The starting design is a 124-residue nanobody directed at a bacterial KTSC domain-containing protein. Its long third loop lies along a target strand, while its other two loops rest against a neighbouring helix.

Target sequence: MEFPRSSVIKSADYDPEARTLDVTFRTDRRYTYFGVPDHVFDALVTASSAGEYFNTHIRDHYESERH

Starting binder: QLQLVESGGGLVQAGGSLRLSCTASGRTYAMGWFRQGPGKEREFVASIIILLGLTYYADSVKGRFTISRDNAKNTLYLQMNSLKSEDTAVYYCAKLKISFSESPSKSDESANVWGKGTRVTVSS

All structures and changes in binding described here are computed, not measured. Residues are numbered sequentially along each chain, without an antibody numbering scheme. Every mutation is in the binder, and each trial is compared with the baseline, the best design so far.

Trial 1. Binder K97 lies against target D13. What does reversing its charge with K97D do?

Result: The modelled interface deteriorates sharply, and no reliable pose emerges. Repulsion between the two aspartates is the likely cause.

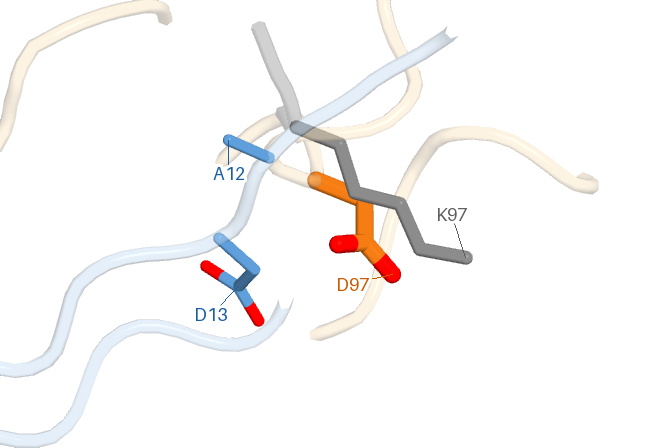
K97D near target A12 and D13, with the old side chain in gray, the new one in orange and target residues in blue. The close-ups each come from a single predicted structure, whose polar contacts are dashed; the description keeps to bonds found in a majority of the models.

Trial 2. R27 forms salt bridges with target D38 and D42. How does R27Y fare?

Result: The modelled interface deteriorates greatly, leaving the binder's placement uncertain. Tyrosine presumably cannot replace a positive charge beside these helix acids.

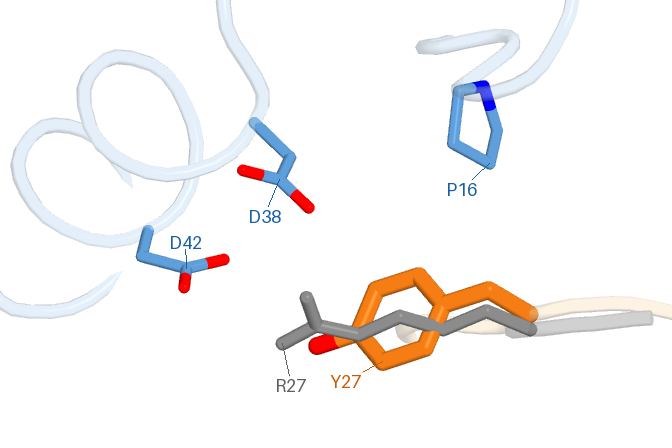
R27Y beside target P16, D38 and D42.

Trial 3. What if R27L puts an aliphatic side chain by the same acids?

Result: There is again a large deterioration, with no dependable pose. Leucine, like tyrosine, is uncharged, which points to the missing salt bridges.

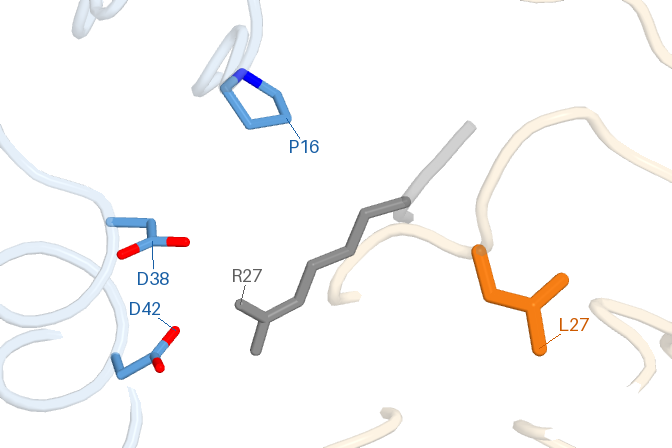
R27L beside target P16, D38 and D42.

Trial 4. What comes of R27I+Y29L+I98R? R27 pairs with the helix acids, Y29 touches target Y14, P16 and F41, and I98 meets target F41 while sharing a backbone hydrogen bond with target A12.

Result: The modelled interface deteriorates severely and has no clear arrangement. Losing R27 might suffice, but the three effects cannot be separated.

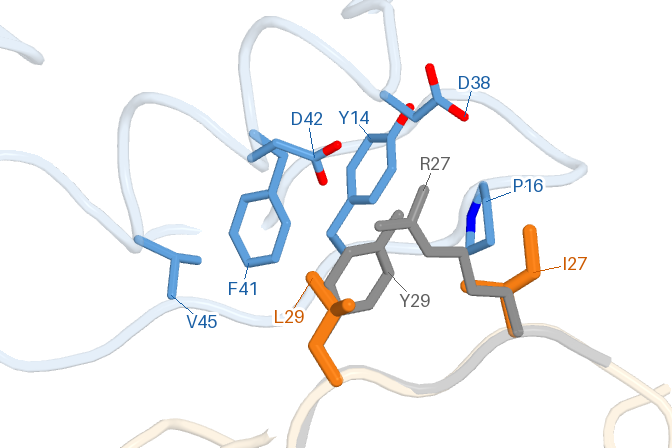
R27I and Y29L with target Y14, P16, D38, F41 and D42.

Trial 5. F100 nestles among target I9, K10, S11, A12, L44 and A50. What happens with F100M?

Result: The modelled interface deteriorates. Methionine makes backbone hydrogen bonds to target S6 and K10 and reaches I9, L44 and A50, but loses S11 and A12. A flexible chain probably fills this hollow less well than a ring.

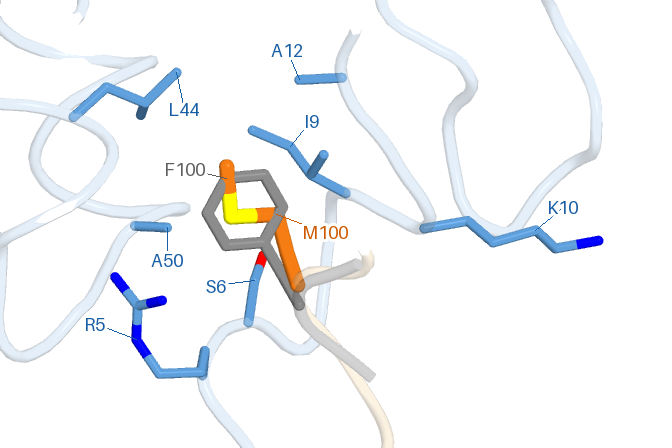
F100M among target S6, I9, K10, L44 and A50.

Trial 6. S101 only grazes target K10 and R26. What is the effect of S101N?

Result: The modelled interface is essentially unchanged, and the mutation is not kept. Asparagine just brushes target R26, suggesting that neither side chain contributes much.

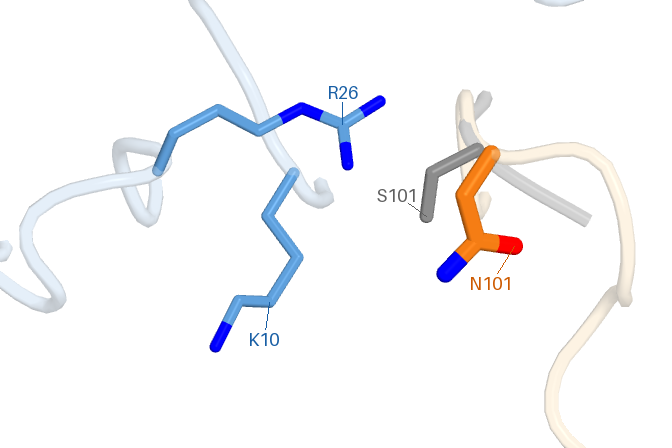
S101N near target K10 and R26.

Trial 7. How does Y29R+F100T+S101Q compare? It replaces the ring on target Y14, P16 and F41, the ring by target I9 and A50, and the peripheral serine.

Result: A large deterioration follows, and the binder cannot be placed reliably. Lost aromatic packing is a plausible reason, though no mutation is isolated.

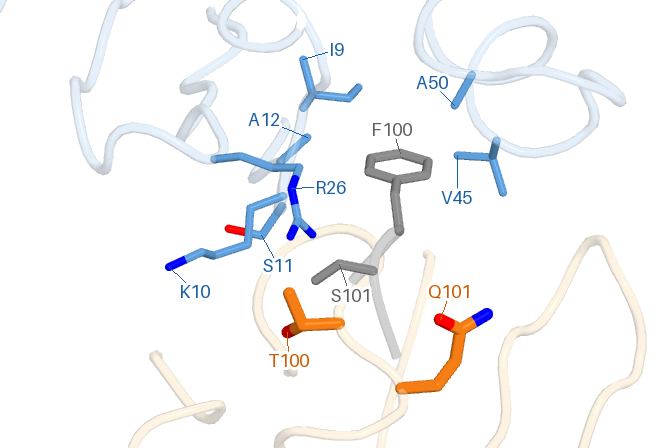
F100T and S101Q with target I9, K10, A12, R26 and A50.

Trial 8. P104 has no lasting contact with the target. What does P104D do?

Result: The modelled interface improves, and P104D enters the baseline. The aspartate lightly touches target K10 and R26, whose positive charges may favor it. Elsewhere, binder I49 and L52 gain contacts at the target's N-terminus, while binder L51 loses target T46 and binder F100 loses target L44.

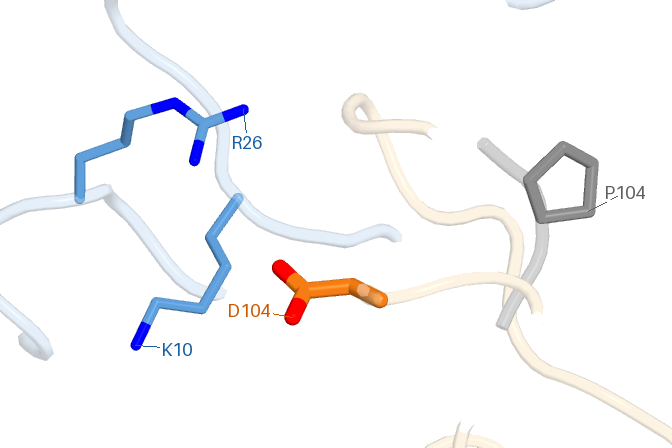
P104D near target K10 and R26.

Trial 9. Y29 rests on target Y14, P16 and F41. What if Y29I makes it aliphatic?

Result: The modelled interface deteriorates steeply, with no trustworthy pose. Hydrophobicity alone seems insufficient on this patch of rings.

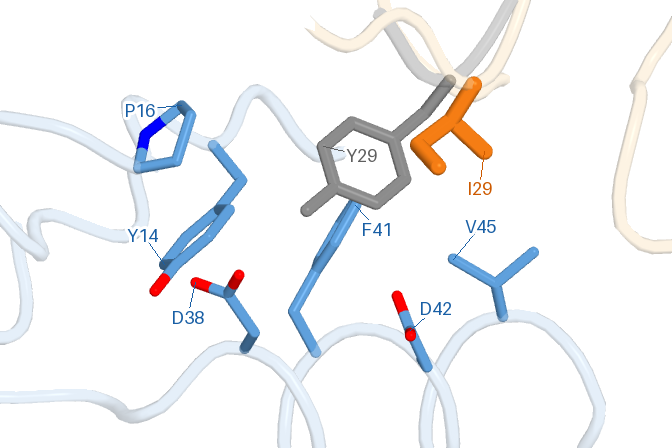
Y29I facing target Y14, P16 and F41.

Trial 10. How does an acid, through Y29D, behave on that patch?

Result: Here too the deterioration is large and the placement unresolved. Aspartate removes the ring and may also repel nearby target D38 and D42.

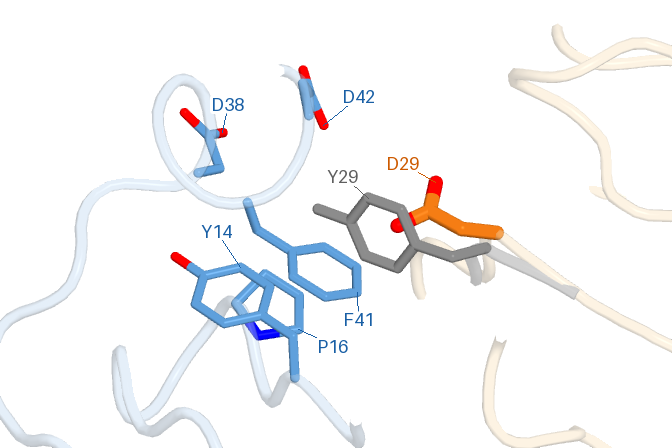
Y29D with target Y14, P16, D38, F41 and D42.

Trial 11. What happens when K97W puts a bulky ring where lysine meets target D13?

Result: The modelled interface deteriorates. Tryptophan spreads over target S11, A12, D13, D22, V23 and R30, but binder R27 loses its salt bridges. The bulk may shift the binder, trading valuable contacts for extra surface.

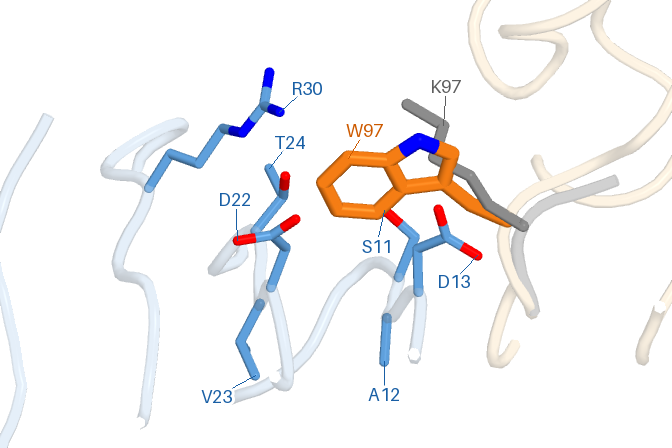
K97W against target S11, D13, D22, V23 and R30.

Trial 12. What does Y29N, a neutral amide, do at target Y14, P16 and F41?

Result: The modelled interface deteriorates greatly. Of that patch, asparagine retains only F41, and a new salt bridge from binder D104 to target R26 does not compensate. Tyrosine's broad ring is probably needed to span the site.

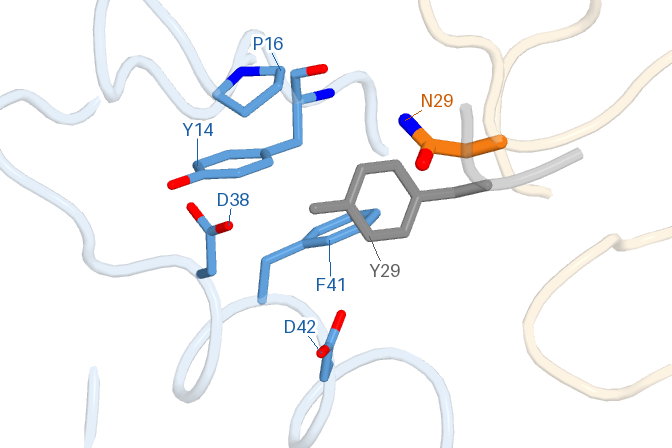
Y29N facing target Y14, P16 and F41.

Trial 13. What follows from Y29K+F100D+E102S? Y29 covers the same patch, F100 sits in the hollow by target I9, A12 and A50, and E102 touches target F3.

Result: The deterioration is severe, and no credible pose is found. Charges at two largely nonpolar sites are likely costly, although the individual shares are unknown.

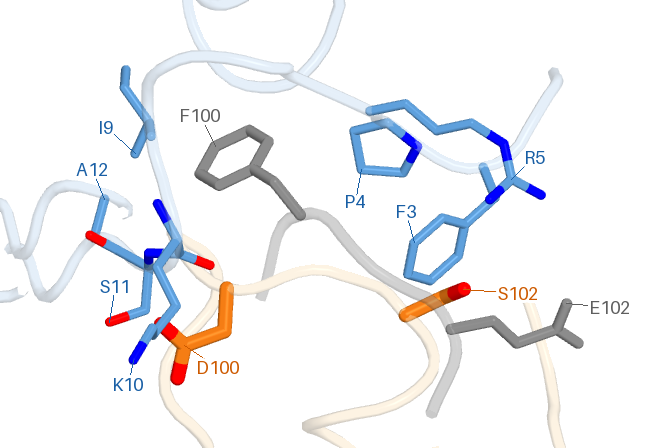
F100D and E102S with target F3, P4, I9, K10 and A12.

Trial 14. L96 makes no persistent target contact. How does L96Q fare?

Result: The modelled interface improves, so L96Q is carried forward. Glutamine makes no persistent contact either, and the contacts do not explain the gain.

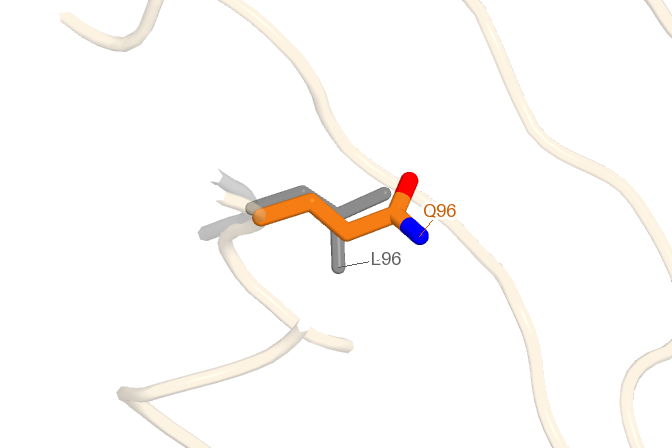
L96Q, with no target residue close enough to be drawn.

Trial 15. What does Y29P+Y56F+D104M do? Y29 lies on target Y14, P16 and F41, Y56 touches target F3, and D104 now forms a salt bridge with target R26.

Result: The modelled interface deteriorates sharply, without a settled pose. Given the single mutations at Y29, losing that ring could be enough, and removing the acid may add to the cost.

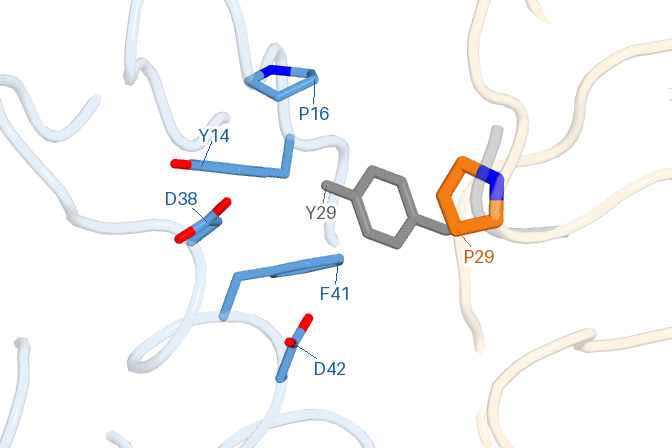
Y29P facing target Y14, P16 and F41.

Trial 16. What does K97G+I98V+S99T do? K97 touches target S11 and D13, I98 bonds to the backbone of target A12 and meets F41 and V45, and S99 skims target F3, P4, K10 and S11.

Result: The modelled interface improves, and all three mutations join the baseline. G97 hardly touches the strand, V98 preserves the isoleucine's contacts, and T99 makes a backbone hydrogen bond to target R5. Binder F100 also bonds to that arginine's backbone and binder Y56 to target E2, though binder R27 loses target D42. The loop may settle better against the target's N-terminal stretch, but no single mutation can take the credit.

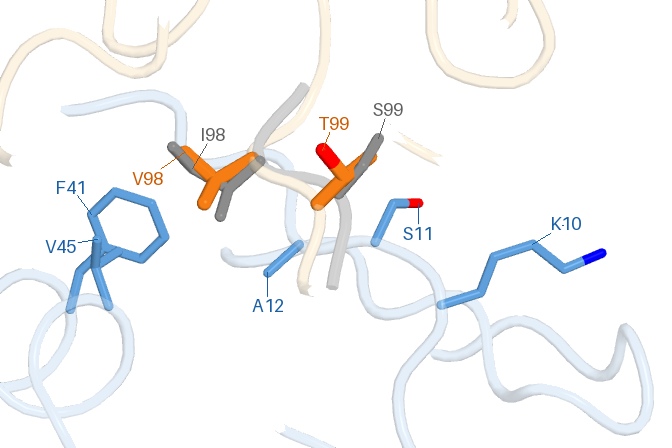
I98V and S99T with target K10, S11, A12, F41 and V45.

Trial 17. How does L52I+T99H+E109D compare? L52 rests on target V45 and T46, T99 bonds to target R5, and E109 forms a salt bridge with target K10.

Result: The modelled interface deteriorates. I52 touches target F3 instead of the helix, H99 exchanges target R5 for S11, and D109 has no stable partner, perhaps being too short to reach. Any of these changes could contribute.

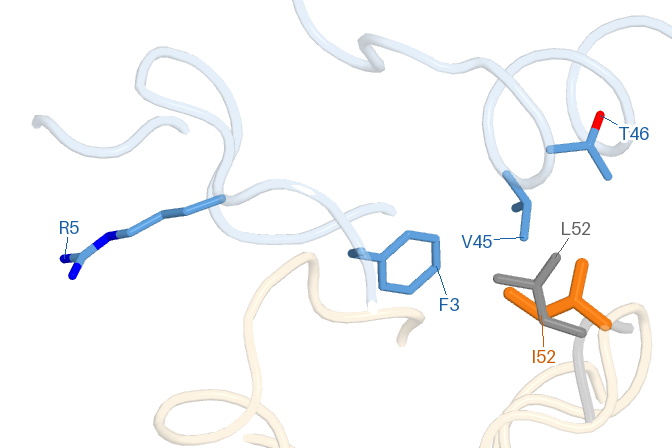
L52I with target F3, R5, V45 and T46.

Trial 18. L51 lies along target D42, V45 and T46. What happens with L51Y?

Result: There is a deterioration in the modelled interface. Tyrosine hydrogen-bonds to target D42 and touches F41 and V45, but leaves T46. Binder L52 also loses target V45, and binder Y56 its bond to target E2, suggesting that the larger ring displaces its neighbours.

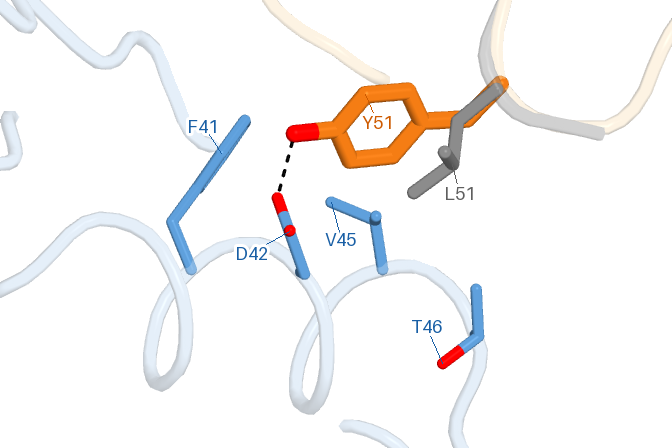
L51Y against target F41, D42, V45 and T46.

Trial 19. F100 contacts target R5, S6, I9, S11, A12 and A50. What does adding a hydroxyl with F100Y do?

Result: The modelled interface deteriorates greatly, and the binder's position becomes uncertain. The hollow probably offers the hydroxyl too little room or no hydrogen-bonding partner.

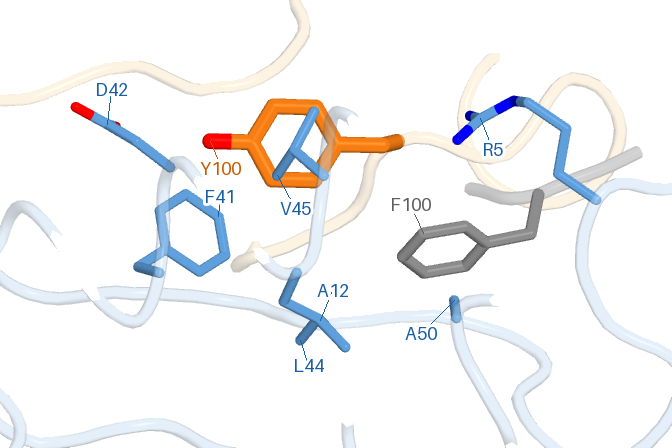
F100Y among target R5, A12, F41, L44, V45 and A50.

The best design in the series is that of trial 16, carrying L96Q+K97G+I98V+S99T+P104D. Its interface is confidently predicted and ranks far above that of the starting design.

Final binder: QLQLVESGGGLVQAGGSLRLSCTASGRTYAMGWFRQGPGKEREFVASIIILLGLTYYADSVKGRFTISRDNAKNTLYLQMNSLKSEDTAVYYCAKQGVTFSESDSKSDESANVWGKGTRVTVSS

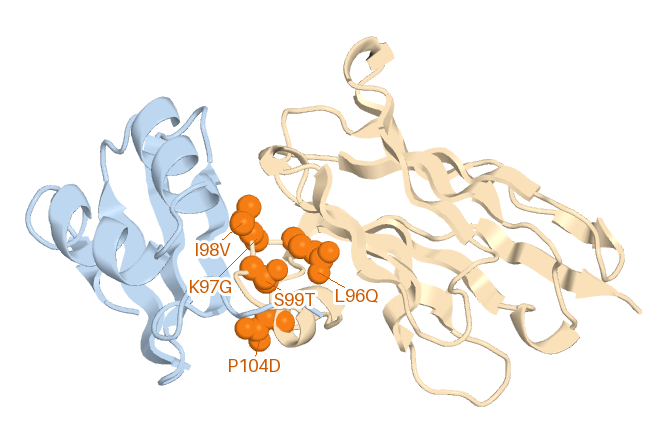
The whole final complex, with the target in pale blue, the binder in pale orange and side chains that differ from the start as orange spheres.

What does this target want from a binder? The predictions favor two aromatic anchors: tyrosine at binder position 29, across target Y14, P16 and F41, and phenylalanine at 100, in the hollow by target I9, A12 and A50. Between them, a branched hydrophobic residue at 98 pairs its backbone with target A12, while leucines at 51 and 52 cover the helix around target V45 and T46.

Around this core, the predictions favor complementary charges: binder R27 with target D38, binder K95 with target D13, binder D104 with target R26, and binder E109 with target K10. They also favor glutamine at 96 and, as a set, glycine, valine and threonine at 97 to 99. They disfavor replacing binder R27 or Y29, putting aspartate or tryptophan at 97, enlarging 51 to tyrosine, and exchanging F100 even for a close relative.